# Mutating a nanobody against a DUF1651 protein

The target is a DUF1651 domain-containing protein from a Synechococcus strain.

Target sequence: MQDRSDRAADASLHPHGGEGWLVNGEQELIVQFRPLGAAPQTQWVELRTFRWVRPHPPVPQSQRRMLRSSAIDAWQHMLKVGWRRCAAPVR

Starting nanobody, numbered sequentially along the chain: QVQLQESGGGLVQPGGSLRLSCAASGFNLITGRSGWFRQAPGKEREFVAASQTLVGRTNYADSVKGRFTISTDNAKNTVYLQMNSLNSGDTAVYYCAASRNLGRFKTLDEDYGYWGQGTQVTVSS

Predicted structure:
Amino acid sequence: MQDRSDRAADASLHPHGGEGWLVNGEQELIVQFRPLGAAPQTQWVELRTFRWVRPHPPVPQSQRRMLRSSAIDAWQHMLKVGWRRCAAPVR
Amino acid sequence: QVQLQESGGGLVQPGGSLRLSCAASGFNLITGRSGWFRQAPGKEREFVAASQTLVGRTNYADSVKGRFTISTDNAKNTVYLQMNSLNSGDTAVYYCAASRNLGRFKTLDEDYGYWGQGTQVTVSS
Repeated sequence: MQDRSDRAADASLHPHGGEGWLVNGEQELIVQFRPLGAAPQTQWVELRTFRWVRPHPPVPQSQRRMLRSSAIDAWQHMLKVGWRRCAAPVR
Repeated sequence: QVQLQESGGGLVQPGGSLRLSCAASGFNLITGRSGWFRQAPGKEREFVAASQTLVGRTNYADSVKGRFTISTDNAKNTVYLQMNSLNSGDTAVYYCAASRNLGRFKTLDEDYGYWGQGTQVTVSS
């Protein structure tokens, strides 16, 4: 399954980051940034870390919450240090 | 440019407590490994504790397990070492260290690319 097109759509919706999925294949990890709550002023983002060794599905490893501003900072830094956006894993 | 700055060292009585802080700039601590090493005079630098916040793991040297606790504050980009039940064997310069790589089995100082200048902890009898 090809999922590169979903990455482009995610970037247009959240230009500063803080929502969606980041993957680091070298470290065998994928992380979901998930805002908690539906309100536009949601202050908390949950980060869900999975170990992902293809072809196996991601295995939950940990989770934590942080303020939205901290999540955006972490997202932007992760892109600088070898993480990249990806679509939600479907397998 | 990465900088790590330790603080919180000082003179403490045996059985006492101290909390060390390490503030990072130019590097977000959540994405890698951060930790503490120490070096007593005339001895090699030794591992004390490490945190891999993103994967939810902590590791401790056997000599400090149960007495020391490592933690992080993501909003302040700071890692802490709470040291309880201190004894004379804990007297050392304590160094904050960080690595961009979460990697397995990273308790050696050669696996850390960023270091602070150290803070002195002295446990006096």

All structures and binding outcomes here are computed predictions, not laboratory measurements.

## Trial 1: N to H at position 28, L to S at position 54

By the model's reckoning, this variant is a far weaker binder than the starting design, which remains the template for further mutations.

In the template, N28 in CDR1 rests against target A74 and H77. Binder L54 in CDR2 touches target V31 and W83 and makes backbone hydrogen bonds to target T49 and S62. Serine would give up much of that nonpolar contact, but the variant cannot be placed reliably, and neither mutation can be blamed alone.

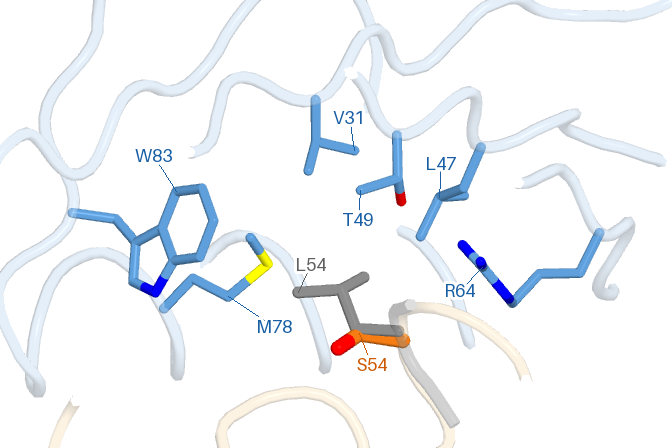
L to S at position 54, overlaid on the template's pose, with the old side chain gray, the new one orange and target residues including V31, T49 and W83 blue. Here and below, any dashes link polar atoms that lie close in one sampled model; the text goes by what most predictions agree on, which may be fewer bonds.

## Trial 2: R to S at position 100

The prediction is that this mutation enhances binding, and the variant becomes the template.

Both side chains at this CDR3 position lie against target V81. The gains come elsewhere: binder F27 now meets target H77, and binder L54 reaches target M78. Removing the long, charged arginine may let the nanobody settle closer to this helix.

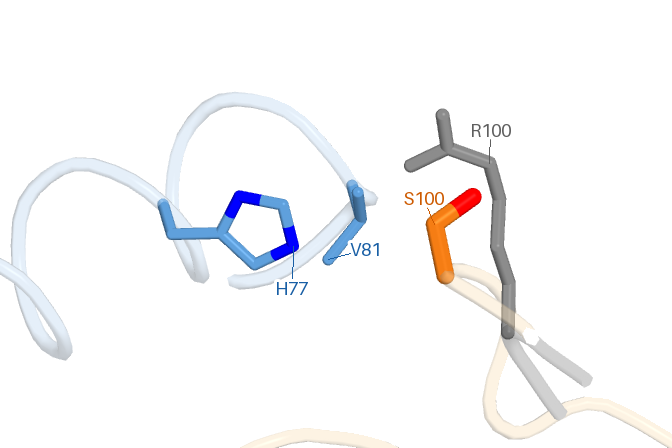
R to S at position 100, with target H77 and V81.

## Trial 3: V to A at position 55, L to H at position 102

There is reason to expect that this pair makes binding much weaker, so the template stays.

Binder V55 contacts target L29 and has a backbone hydrogen bond to target Q61, while binder L102 lies against target Q27 and W83. Alanine offers less nonpolar surface, and histidine brings a polar ring. Either could matter, but no dependable complex emerges to tell them apart.

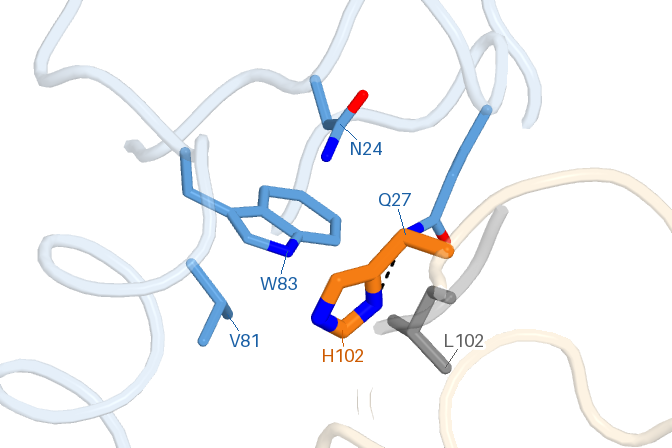
L to H at position 102, with target Q27, V81 and W83.

## Trial 4: T to V at position 31

This variant roughly keeps its predicted affinity and is not carried forward.

Binder T31 sits against target A74 and M78. Valine, similar in shape, keeps both and adds target H77, suggesting that the hydroxyl is dispensable. Elsewhere, packing is lost between binder L54 and target M78, and between binder L102 and target Q27.

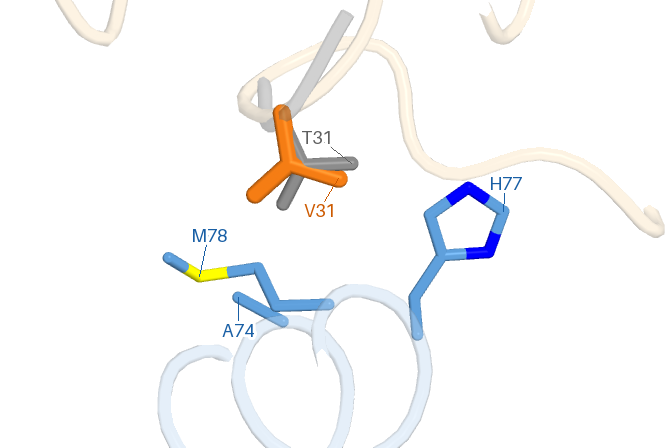
T to V at position 31, with target A74, H77 and M78.

## Trial 5: N to F at position 28

The model rates this variant a weaker binder than the template, which is retained.

Binder N28 hydrogen-bonds to target D73. Phenylalanine touches target D73, A74 and H77 and gains a backbone bond to H77, but its ring cannot donate a hydrogen bond to the carboxylate. That may contribute to the decline, as may two other losses: binder L54's backbone bond to target R64 and binder N74's contact with target M66.

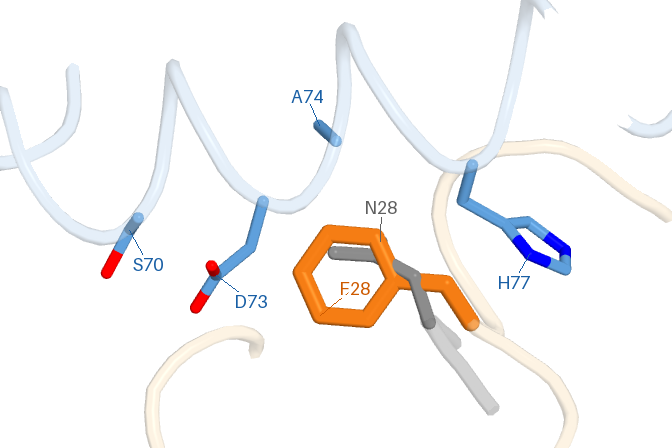
N to F at position 28, with target D73, A74 and H77.

## Trial 6: L to F at position 54

The predicted call is sharply reduced binding, and the mutation is dropped.

Binder L54 makes backbone hydrogen bonds to target T49, S62 and R64 while its side chain reaches target M78. With phenylalanine, the model finds no convincing binding arrangement. The ring is hydrophobic too, but may be too broad to fit between the target's strands and helix.

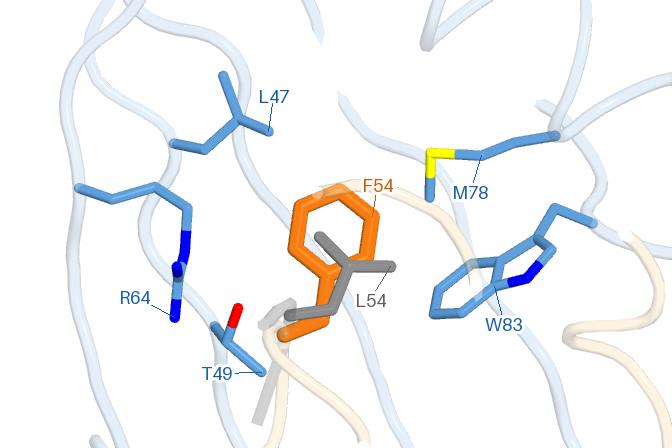
L to F at position 54, with target T49, R64, M78 and W83.

## Trial 7: L to S at position 54, G to T at position 103

These mutations are expected to make binding far weaker, leaving the template unchanged.

Binder G103 only grazes target Q27, whereas binder L54 is closely engaged. As in trial 1, a variant with serine at 54 has no reliable placement. Suspicion falls on the lost leucine, though neither trial isolates it, and replacing glycine could also strain CDR3.

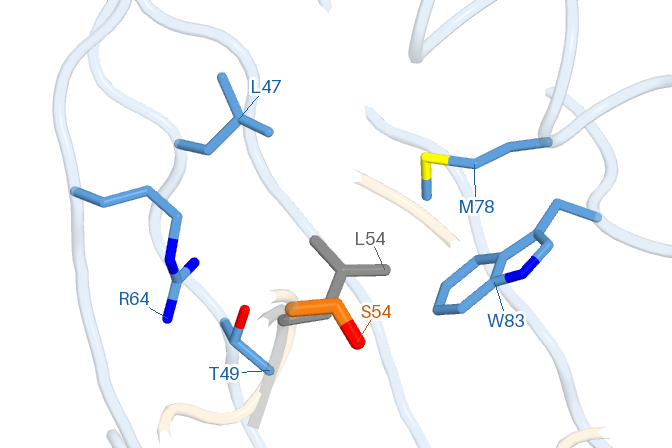
L to S at position 54, overlaid on the template's pose, with target T49, M78 and W83.

## Trial 8: L to V at position 54, N to D at position 101

This variant loses much of its predicted affinity and is set aside.

Its position on the target is uncertain. Valine may be too short to reach target M78 as leucine does. Aspartate adds a negative charge where binder N101 brushes target Q27, and the two effects cannot be separated.

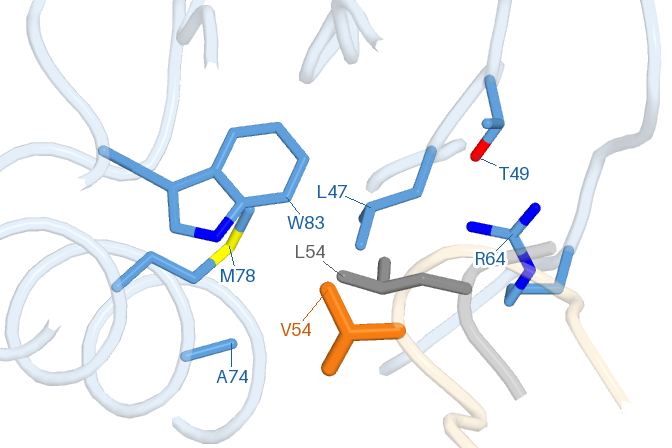
L to V at position 54, with target L47, M78 and W83.

## Trial 9: I to L at position 30, R to P at position 57

By the model's estimate, this variant binds far more weakly than the template, which stands.

Binder I30 lightly touches target R64 and M66, and binder R57 sits near the similarly positive target R51. Proline removes that repulsion but may distort the CDR2 backbone, while leucine changes the branching at 30. Without a trustworthy complex, the cause stays open.

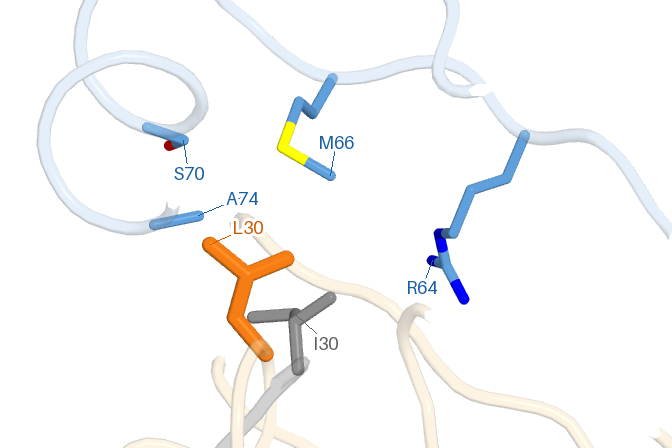
I to L at position 30, with target R64, M66 and A74.

## Trial 10: L to N at position 102

The computed verdict is enhanced binding, so N102 joins S100 in the template.

Binder L102 rests against target Q27 and W83. Asparagine trades this packing for another hydrogen bond to Q27 while keeping the backbone bond. Its amide can both donate and accept, which plausibly suits a glutamine partner. CDR1 also gains contacts: binder I30 with target M66 and A74, and binder T31 with target H77.

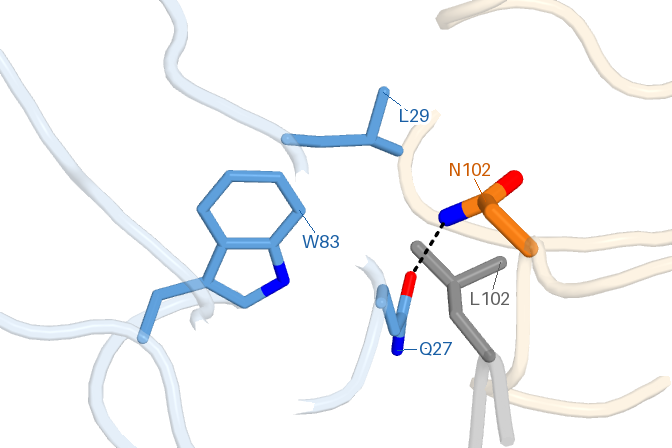
L to N at position 102, with target Q27, L29 and W83.

## Trial 11: S to N at position 100

This mutation is expected to make binding neither stronger nor weaker, and serine stays.

Asparagine preserves the backbone bond to target Q27 and the contact with target V81, and adds a hydrogen bond to target H77. However, binder N28 loses its backbone bond to that same histidine, so the changes may cancel.

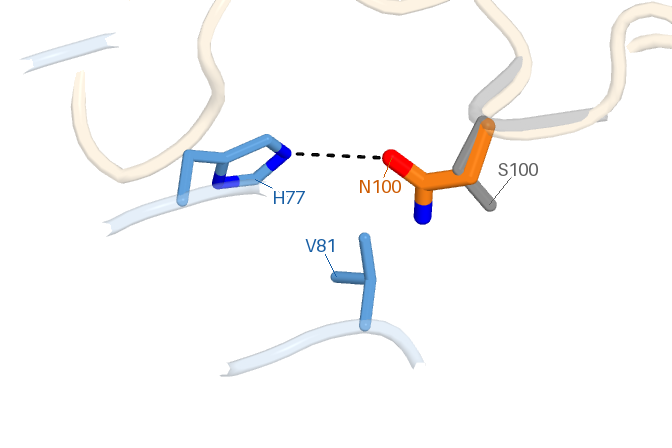
S to N at position 100, with target H77 and V81.

## Trial 12: R to L at position 33

The variant keeps about the same modelled affinity and is not adopted.

Neither residue at this CDR1 position has a lasting contact with the target, which fits the neutral result. Elsewhere, binder T53 gains packing against target R64, while binder V55 loses it against target Q61.

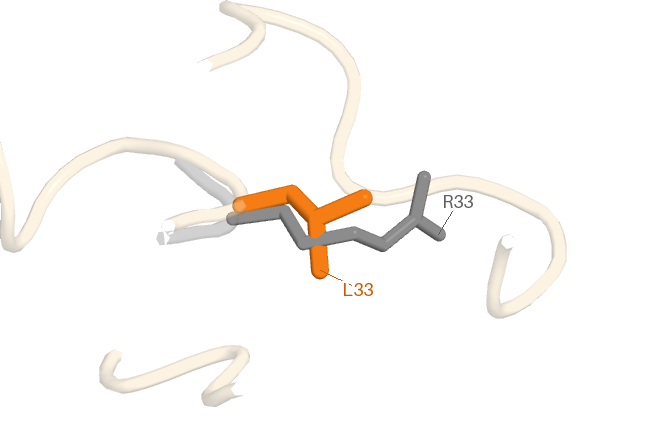
R to L at position 33, with no target residue near enough to show.

## Trial 13: T to P at position 53, G to R at position 103

The model judges this variant a stronger binder, and both mutations enter the template.

Proline keeps binder T53's backbone hydrogen bond to target R64 and may stiffen CDR2. Where binder G103 has no steady contact, arginine hydrogen-bonds to the backbone of target E26 and lies along target Q27. Binder L54 also shifts, gaining target V31 while losing target M78 and its backbone bond to target R64. Either mutation, or both, could supply the benefit.

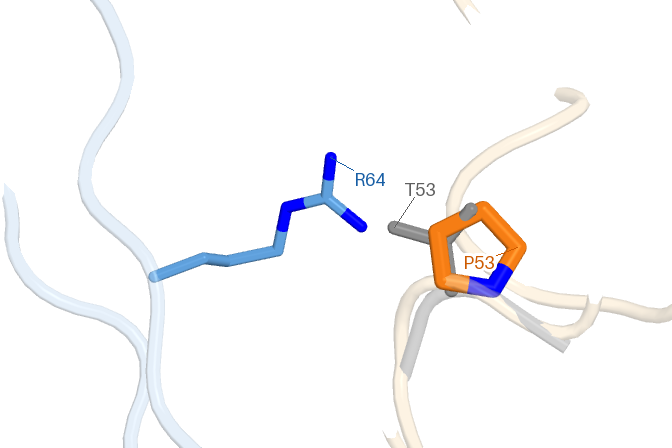
T to P at position 53, with target R64.

## Trial 14: S to P at position 100

The prediction is essentially no change in binding, so the template keeps serine.

Proline retains both the backbone bond to target Q27 and the contact with target V81. Serine, asparagine and proline all serve here, suggesting that compactness matters more than a particular polar group.

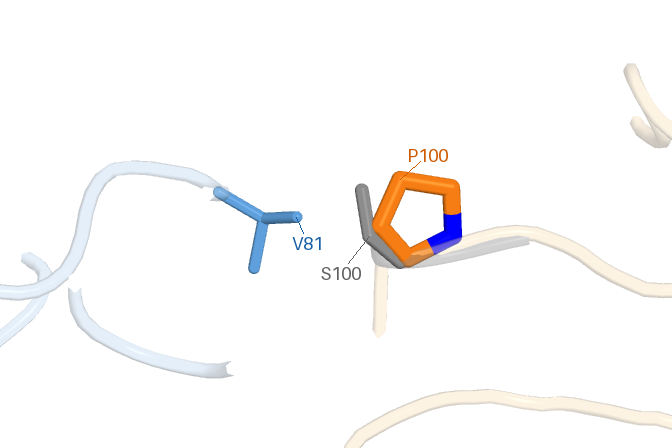
S to P at position 100, with target V81.

## Trial 15: T to N at position 31

There is reason to expect much weaker binding from this mutation, and it is discarded.

Binder T31 nestles against target A74, H77 and M78, whereas the asparagine variant has no well-defined placement. Since valine is tolerated on an earlier template, this spot probably favors a compact, beta-branched side chain over a more polar amide.

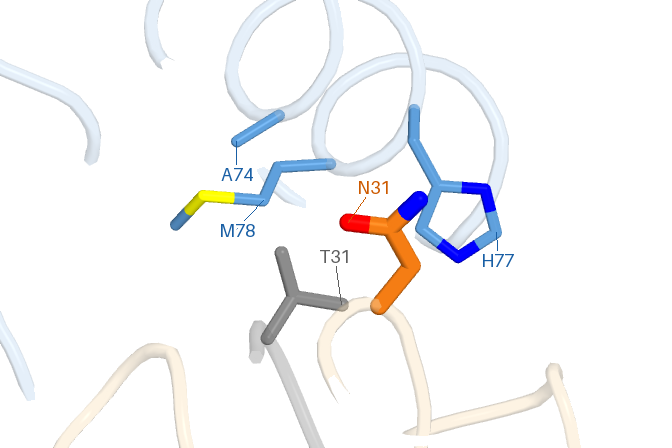
T to N at position 31, with target A74, H77 and M78.

## Trial 16: L to W at position 54

This variant suffers a large loss of predicted affinity, and leucine stays.

Binder L54 fits against target V31 and W83, with backbone bonds to target T49 and S62. The tryptophan variant yields no credible complex. As with phenylalanine, a bulky ring may keep the loop from approaching closely enough to form those bonds.

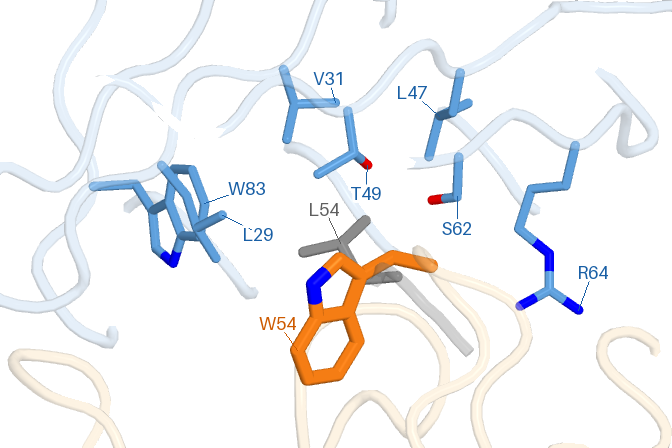
L to W at position 54, with target V31, T49, S62 and W83.

## The final design

The best design comes from trial 13 and is predicted to bind far better than the start, with a confidently modelled interface. It carries T to P at position 53, R to S at position 100, L to N at position 102 and G to R at position 103.

Final sequence: QVQLQESGGGLVQPGGSLRLSCAASGFNLITGRSGWFRQAPGKEREFVAASQPLVGRTNYADSVKGRFTISTDNAKNTVYLQMNSLNSGDTAVYYCAASSNNRRFKTLDEDYGYWGQGTQVTVSS

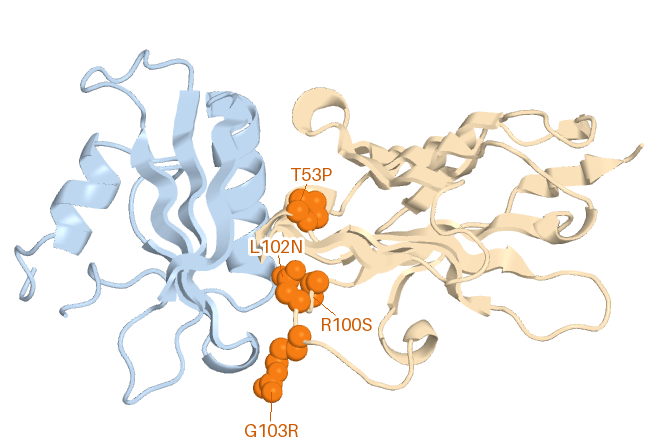
The final complex, with the target pale blue, the binder pale orange and side chains that differ from the start as orange spheres.

## What this target wants from a binder

In CDR2, the predictions favor leucine at 54, set against target V31 and W83 amid backbone bonds to the target's strands. Binder V55 supports it against target L29 and Q61. Avoid aromatic rings at 54; smaller residues also fare badly, though only tested alongside other mutations.

In CDR1, they favor threonine or valine over asparagine at 31, and asparagine over phenylalanine at 28. Both positions face the target helix around A74 and H77.

In CDR3, they favor a compact residue over arginine at 100, beside target V81, and a hydrogen-bonding asparagine at 102, facing target Q27. Arginine at 103 extends this polar contact to target E26, although its predicted benefit is seen only together with proline at 53.